Side-chain changes in an antibody Fv against a bacterial HMA domain

The target was a bacterial heavy-metal-associated (HMA) domain-containing protein, and the binder was an antibody Fv. All structures and outcomes were computed rather than measured, with a model's assessment of the interface standing in for binding.

Target: MNDTLKFKTNIKCSSCVAKVTPFLDAEEGIKQWQVDTTTADKILTVETNGMTESEIKEAVEKLGFKIESV

Starting design: VH: EVQLQQSGTVLARPGASVKMSCEASGYKFPYQIMHWVKQRPGQGLEWIGAIDNYFGIISYIQKFKGKAKLTAVTSTTSVYMELSSLTNEDSAVYYCTLPDYADETEYWGQGTLVTVSA VL: EIVLTQSPVTLSVTPGDSVSLSCRASRDIDLAVHWFQQTSHESPRLLIKYTDELDSGIPSRFSGSGSGTDFTLSINSVETEDFGMYFCQQDYKYPYTFGGGTKLEIK

Predicted complex (target, then binder):
């Protein structure tokens, strides 16, 4: 079952998205993801396949980006 | 506090190679992307490339492909840049830089001066 | 490669003057422009990130504006410590690039 999770982040621009891309793409528990950098909240949307909210936050935080649940 | 410590001044002859280092201290995230920048005397800044310490993904600007070689040591937070086939055009100060996405700032090393002369 | 063109190349002013420095990108780079100051033989320091966000500890007389292809660094009431070189940089995509710089010098 695929769950959709959303997070507020500080991933501000396309180059920041490019920096997180290899790490998020390497996660087998993430089916699909995108970041909406056009809004103030910089929402990361993740379609998960078994990965928890906590595990997704941990992966993003390892690069030093801020992330919180919505 | 985060500090980037770079290796010391290098005097080299044309045709030689030089390897310089950059080591981060006080940076608390396990993954880092270290960038390198060249500044010749009286000239502007040139971005050379970047390397991450997890996947080892390297990006170079075209001018420095084959000139610069970036490597990283994940056990020590050390990053190295090797410049090969040195010419007078390689005489410059070389900086390493480290973006901090949590504090939304950027750290710079003190620079490594490379002088290439006969 | 994204080209950043800074103007003017040199700007001569008296302390107390207000100035604006231009950085024009060869393509739309959203807000991904950063400004650096180099006032000595030391490393450049970050002034402004993402077009208009002051880095920690940077005096409020510095400000930034713009979007897309046209960006401006403004210094309200230049102080003697401000004379030196100013560079813009884009990190919209690899390879990153710098502008050629603007020298701010005393008249």
């Amino acid at each position: 079952m695929n769950d959709t999770l959303k997070f507020k982040t500080n991933i501000k621009c396309s180059s920041c998205v490019a920096k997180v891309t290899p790490f998020l793409d390497a996660e087998e528990g993430i089916k699909q993801w995108q970041v909406d950098t056009t809004t103030a909240d910089k929402i990361l949307t993740v379609e998960t396949n078994g990965m928890t909210e906590s595990e997704i936050k941990e992966a993003v935080e390892k690069l030093g980006f801020k992330i919180e649940s919505v | 506090e985060v500090q980037l410590q770079q290796s010391g001044t290098v005097l080299a002859r044309p045709g030689a190679s030089v390897k310089m280092s950059c080591e981060a201290s006080g940076y608390k995230f396990p993954y880092q992307i270290m960038h390198w920048v060249k500044q010749r005397p009286g000239q502007g800044l040139e971005w050379i490339g970047a390397i991450d310490n997890y996947f080892g993904i390297i990006s170079y600007i075209q001018k420095f492909k084959g000139k610069a070689k970036l490597t990283a040591v994940t056990s020590t937070t050390s990053v190295y840049m090797e410049l090969s086939s040195l010419t007078n055009e390689d005489s410059a100060v070389y900086y390493c830089t480290l973006p901090d996405y949590a504090d939304e700032t950027e750290y710079w090393g003190q620079g490594t001066l490379v002088t290439v002369s006969a | 490669e994204i080209v950043l063109t800074q103007s003017p190349v040199t700007l001569s002013v008296t302390p107390g003057d207000s100035v604006s420095l231009s950085c024009r990108a060869s393509r739309d780079i959203d807000l991904a422009v950063h400004w650096f100051q180099q006032t000595s033989h030391e490393s450049p320091r970050l002034l402004i990130k993402y077009t208009d966000e002051l880095d920690s500890g940077i005096p409020s007389r510095f400000s930034g504006s713009g979007s897309g292809t046209d960006f401006t660094l403004s210094i309200n009431s230049v102080e003697t410590e401000d004379f030196g070189m100013y560079f813009c940089q884009q990190d919209y995509k690899y390879p990153y690039t710098f502008g050629g710089g603007t020298k701010l010098e005393i008249k």

Binder residues carry H: for the heavy chain or L: for the light chain, and target residues have no prefix. Numbering is sequential along each chain and follows no antibody scheme.

In the starting design, the first two heavy-chain loops covered two target helices. H:Tyr31, H:Tyr54 and H:Phe55 gathered around Phe23, while H:Phe29 lay against Gly64. In the third heavy-chain loop, H:Tyr101 rested on Lys19 and Phe65, and H:Ala102 formed a backbone hydrogen bond with Gly64. H:Glu104 and L:Glu53 both made salt bridges with Lys12, and the third light-chain loop hydrogen-bonded to Ser14, Ser15 and Lys19. Each variant was built on the baseline, the best design so far, and compared with it.

Variant 1. H:Pro30Asp with H:Tyr54Lys scored below the baseline. The proline had rested against Lys62 and the tyrosine against Phe23, but the variant could not be placed reliably on the target. Charged side chains were probably poor substitutes for these packing rings.

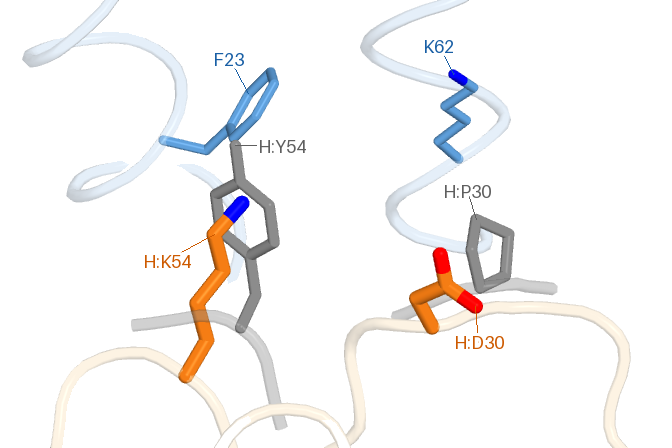
H:Tyr54Lys and H:Pro30Asp with target Phe23 and Lys62, showing old side chains in gray, new ones in orange and target residues in blue. Only one of the repeated predictions is pictured each time, with dashes for its possible hydrogen bonds; the description keeps to bonds found in a majority of the models.

Variant 2. Combining H:Phe29Ile and L:Glu53Trp gave a design that scored far below the baseline and had no dependable pose. Isoleucine replaced the flat ring lying on Gly64, and tryptophan removed a charge that had paired with Lys12. Either loss could have contributed.

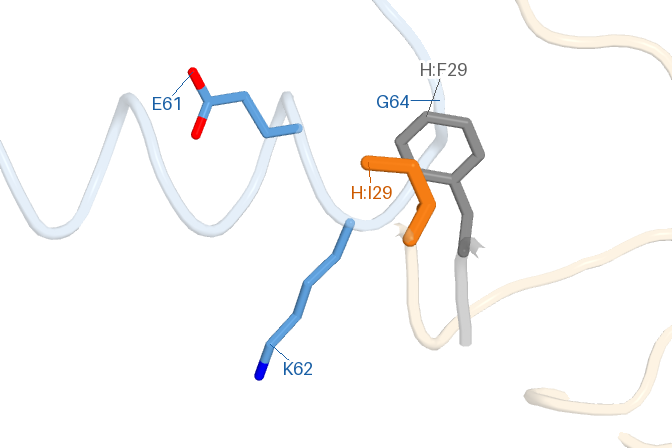
H:Phe29Ile with target Glu61, Lys62 and Gly64.

Variant 3. H:Asp103Glu and L:Ala32Pro together scored above the baseline, and both were carried forward. H:Glu103, like the aspartate, made no lasting target contact. L:Pro32 packed against Cys13, where alanine had found no steady partner. This nonpolar contact may have helped, although it was not tested alone and H:Tyr101 lost its hydrogen bond to Lys19.

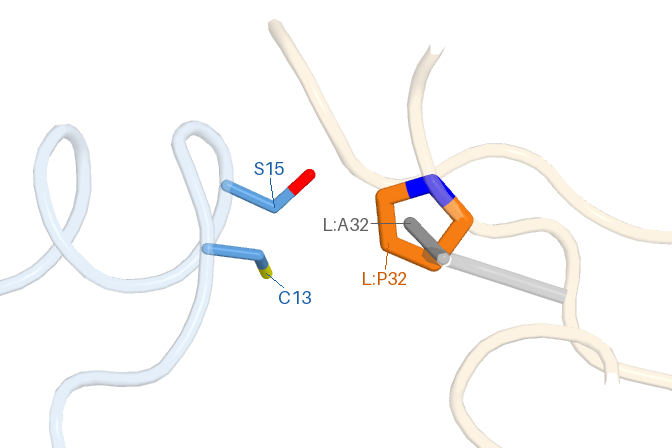
L:Ala32Pro with target Cys13 and Ser15.

Variant 4. With H:Tyr101Phe and L:Pro32Leu, the design scored about level with the baseline, which was kept. Phenylalanine preserved the backbone hydrogen bond to Asn10 and the packing on Lys19 and Phe65, and also reached Cys16, suggesting that the hydroxyl was dispensable here. Leucine only grazed Cys13, and contacts lapsed between H:Pro30 and Lys62 and between L:Tyr92 and Ser14. Gains and losses may have cancelled.

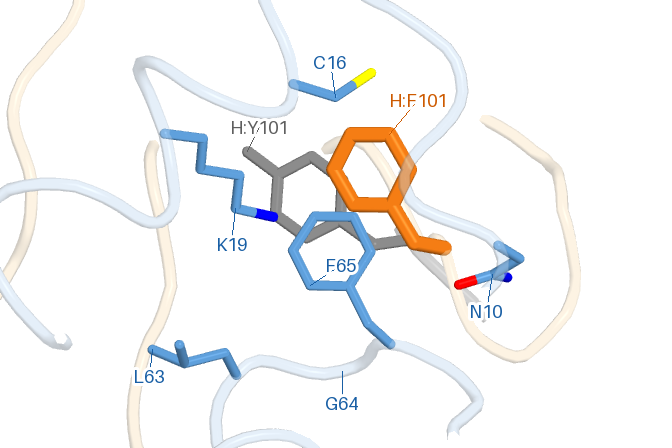
H:Tyr101Phe with target Asn10, Cys16, Lys19, Leu63, Gly64 and Phe65.

Variant 5. H:Tyr31Trp plus L:Glu53Ala fell far below the baseline. The tyrosine had fitted against Phe23, Lys62 and Leu63, with a backbone hydrogen bond to Lys62. The variant's placement was uncertain, but the larger ring may have crowded this site, and alanine could not pair with Lys12.

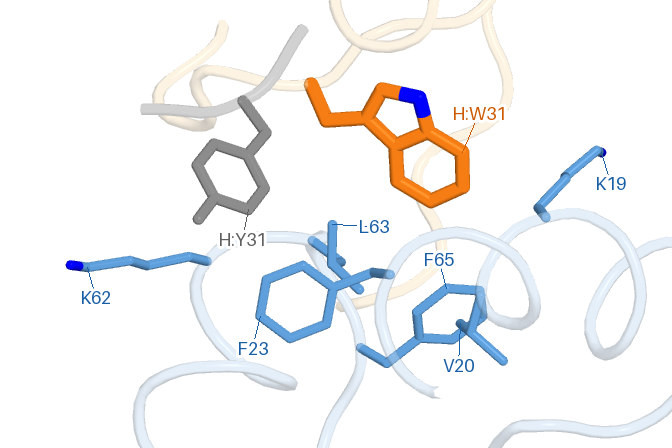
H:Tyr31Trp with target Lys19, Val20, Phe23, Lys62, Leu63 and Phe65.

Variant 6. The pair H:Phe29His and H:Ala102Arg scored far below the baseline, leaving no trustworthy pose. Both original residues had touched Gly64, one through packing and the other through its backbone. Histidine offered a smaller, more polar ring, while arginine brought bulk and positive charge near Lys66, either of which could have disturbed this close approach.

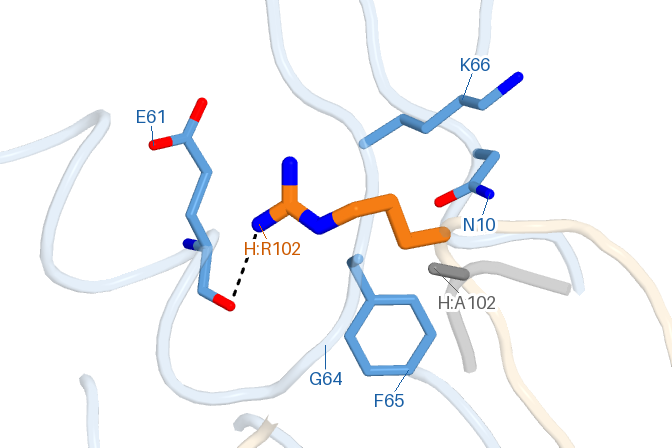
H:Ala102Arg with target Asn10, Glu61, Gly64, Phe65 and Lys66.

Variant 7. H:Tyr101Leu and L:Asp91Glu put the design below the baseline. Leucine kept the same partners, Asn10, Lys19 and Phe65, though it may have covered them less well than an aromatic ring. The longer L:Glu91 bonded to Ser15 through its backbone, where aspartate had used its side chain, and L:Tyr92 stopped packing on Ser14.

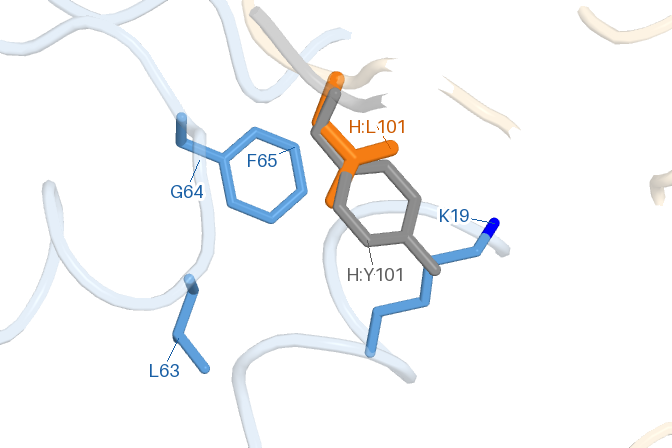
H:Tyr101Leu with target Lys19, Leu63, Gly64 and Phe65.

Variant 8. A design carrying H:Phe55Trp and H:Ala102Arg scored far below the baseline. The phenylalanine had packed on Phe23 and Ala26, and no reliable pose showed how tryptophan would sit. Arginine had now appeared in two steep declines, casting suspicion on it without isolating its effect.

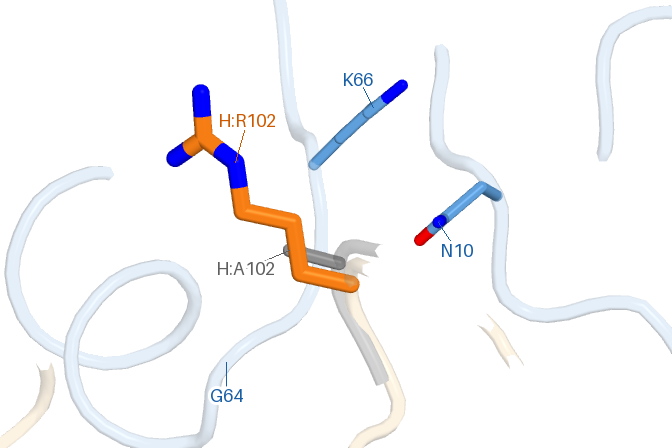
H:Ala102Arg with target Asn10, Gly64 and Lys66.

Variant 9. H:Tyr54Phe with L:Tyr92Lys came out far below the baseline and could not be positioned with confidence. The tyrosines had rested on Phe23 and Ser14, respectively. The first change removed only a hydroxyl, whereas the second traded a ring for a flexible cation that may have suited this lysine-rich surface poorly.

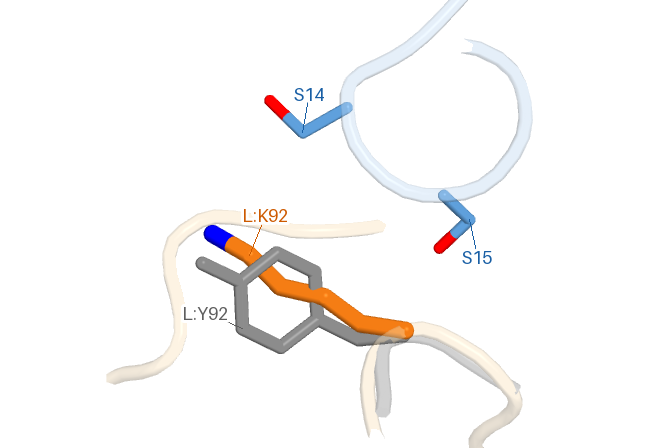
L:Tyr92Lys with target Ser14 and Ser15, with the variant superimposed on the earlier design's pose.

Variant 10. Making H:Glu104Gln and L:Tyr96Asp left the design far below the baseline, with its pose unresolved. L:Tyr96 had only brushed Lys19, but H:Glu104 had formed a salt bridge with Lys12. Glutamine has a similar shape without the charge, so losing that pairing was one plausible cause.

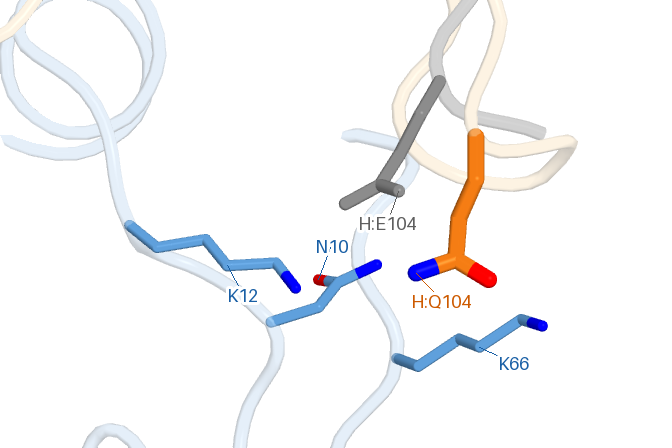
H:Glu104Gln with target Asn10, Lys12 and Lys66.

Variant 11. H:Phe55Trp and H:Ala102Thr scored far below the baseline, again without a credible pose. Branched threonine may have hindered the backbone hydrogen bond that alanine made with Gly64. Tryptophan crowding Phe23 and Ala26 would equally explain both this result and variant 8.

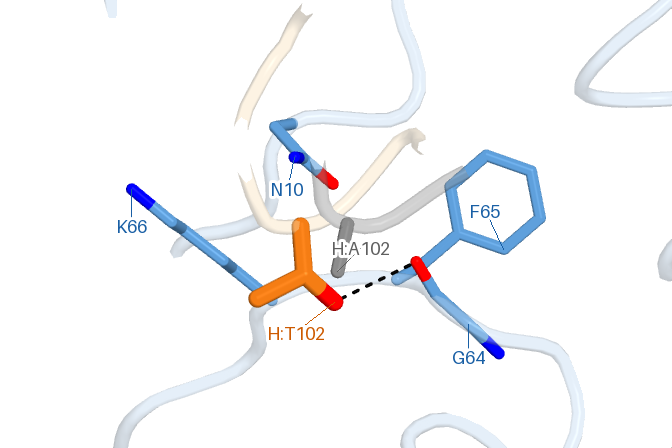
H:Ala102Thr with target Asn10, Gly64, Phe65 and Lys66.

Variant 12. Together, H:Phe55Val and L:Glu53Trp scored below the baseline. Valine still touched Phe23 but met Pro22 instead of Ala26, and tryptophan merely skimmed Lys12 where glutamate had made a salt bridge. Because a pose survived here, L:Glu53Trp alone was unlikely to explain its disappearance in variant 2.

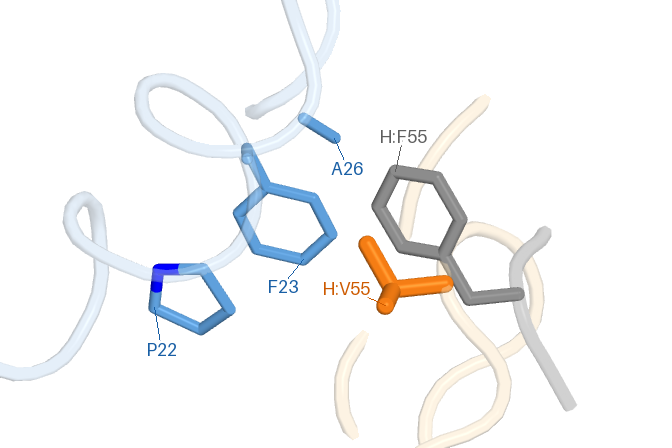
H:Phe55Val with target Pro22, Phe23 and Ala26.

Variant 13. H:Phe29Tyr and L:Tyr96Arg lifted the design far above the baseline, and both were retained. H:Tyr29 kept the packing on Gly64, and L:Arg96 lightly touched Ser15 where tyrosine had lightly touched Lys19. These local contacts explained little, but the whole pose shifted. H:Tyr27 and H:Tyr31 gained hydrogen bonds to Lys19, while H:Pro30 left Lys62 and L:Tyr92 left Ser14. The gain plausibly came from this reseating around Lys19, which could not be assigned to either change.

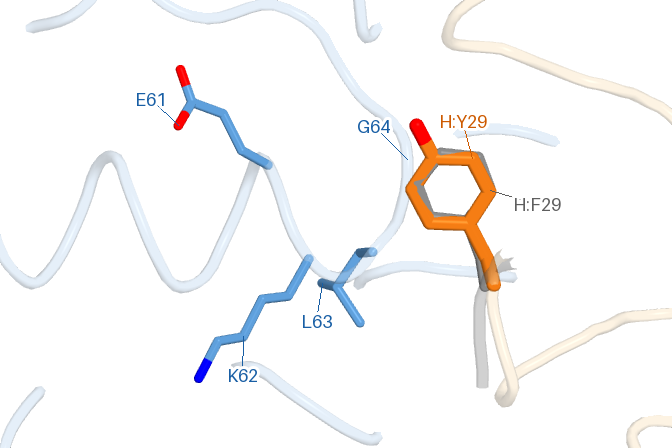
H:Phe29Tyr with target Glu61, Lys62, Leu63 and Gly64, with the earlier binder superimposed on the variant's pose.

Variant 14. Adding H:Gln32Phe and L:Lys93Asp scored above the baseline, so both joined it. Phenylalanine just reached Lys19, where glutamine had made no steady contact, and aspartate grazed Ser14 as lysine had. Such faint contacts did not account for the gain, though a more negative loop might have complemented the target's lysines.

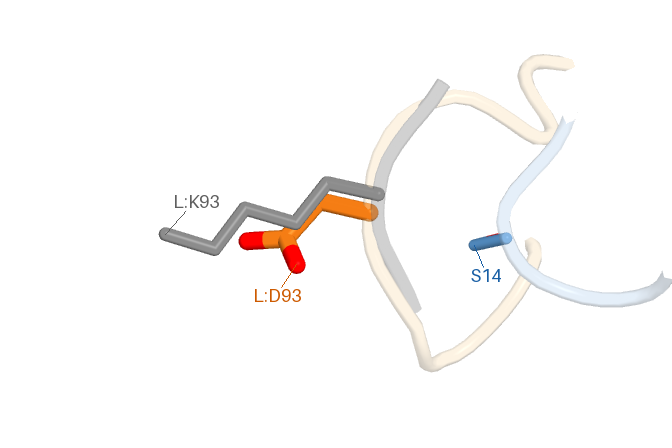
L:Lys93Asp with target Ser14.

Variant 15. H:Tyr54Phe paired with H:Ala102Gly scored below the baseline. Phenylalanine did not maintain the tyrosine's packing on Phe23. Glycine preserved the backbone hydrogen bond to Gly64, but its flexibility may have loosened the loop.

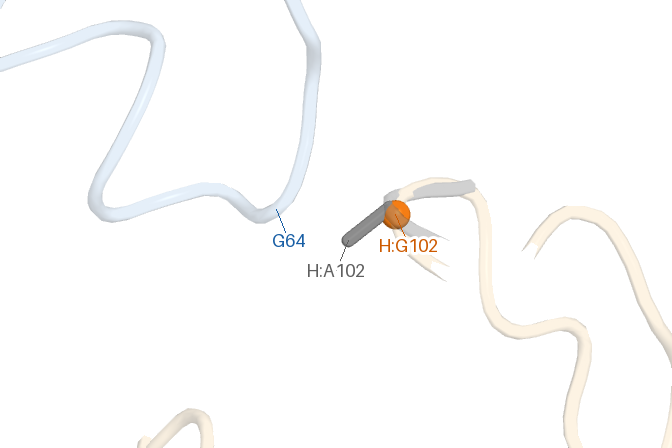
H:Ala102Gly with target Gly64.

The best design was variant 14, which scored far above the start and had a confidently predicted interface. It carried H:Phe29Tyr, H:Gln32Phe, H:Asp103Glu, L:Ala32Pro, L:Lys93Asp and L:Tyr96Arg.

Final design: VH: EVQLQQSGTVLARPGASVKMSCEASGYKYPYFIMHWVKQRPGQGLEWIGAIDNYFGIISYIQKFKGKAKLTAVTSTTSVYMELSSLTNEDSAVYYCTLPDYAEETEYWGQGTLVTVSA VL: EIVLTQSPVTLSVTPGDSVSLSCRASRDIDLPVHWFQQTSHESPRLLIKYTDELDSGIPSRFSGSGSGTDFTLSINSVETEDFGMYFCQQDYDYPRTFGGGTKLEIK

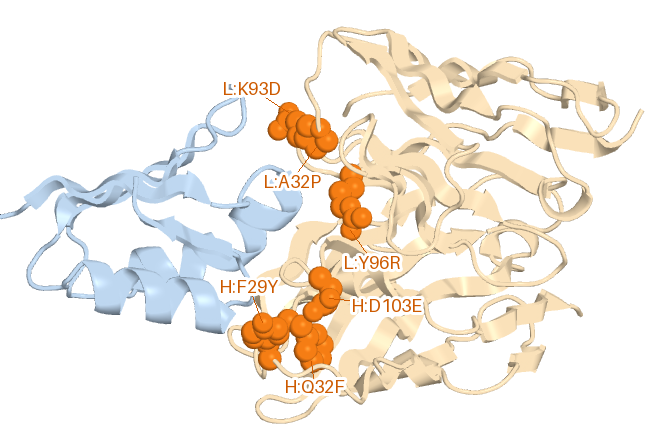
The whole final complex, with the target in pale blue, the binder in pale orange and side chains differing from the start as orange spheres.

Against this target, the predictions favored aromatic cover over the helices: H:Tyr31, H:Tyr54 and H:Phe55 around Phe23, H:Tyr29 on Lys62 and Gly64, and tyrosine or phenylalanine at H:101 against Lys19 and Phe65. Lys19 was a hub, packing against H:Ile33 and hydrogen-bonding with H:Tyr27 and H:Tyr31. Acidic side chains suited the other lysines, with H:Glu104 pairing with Lys12 and Lys66, and L:Asp30 with Lys42. Compact residues served the close approaches: H:Ala102 at Gly64, L:Pro32 at Cys13, and L:Asp91 hydrogen-bonding to Ser14 and Ser15.

The predictions disfavored variants with tryptophan at H:31 or H:55, isoleucine or histidine at H:29, lysine at L:92, any tested replacement of H:Tyr54 or H:Ala102, or loss of an acid facing Lys12. Because all changes came in pairs, these preferences remained inferences about individual positions.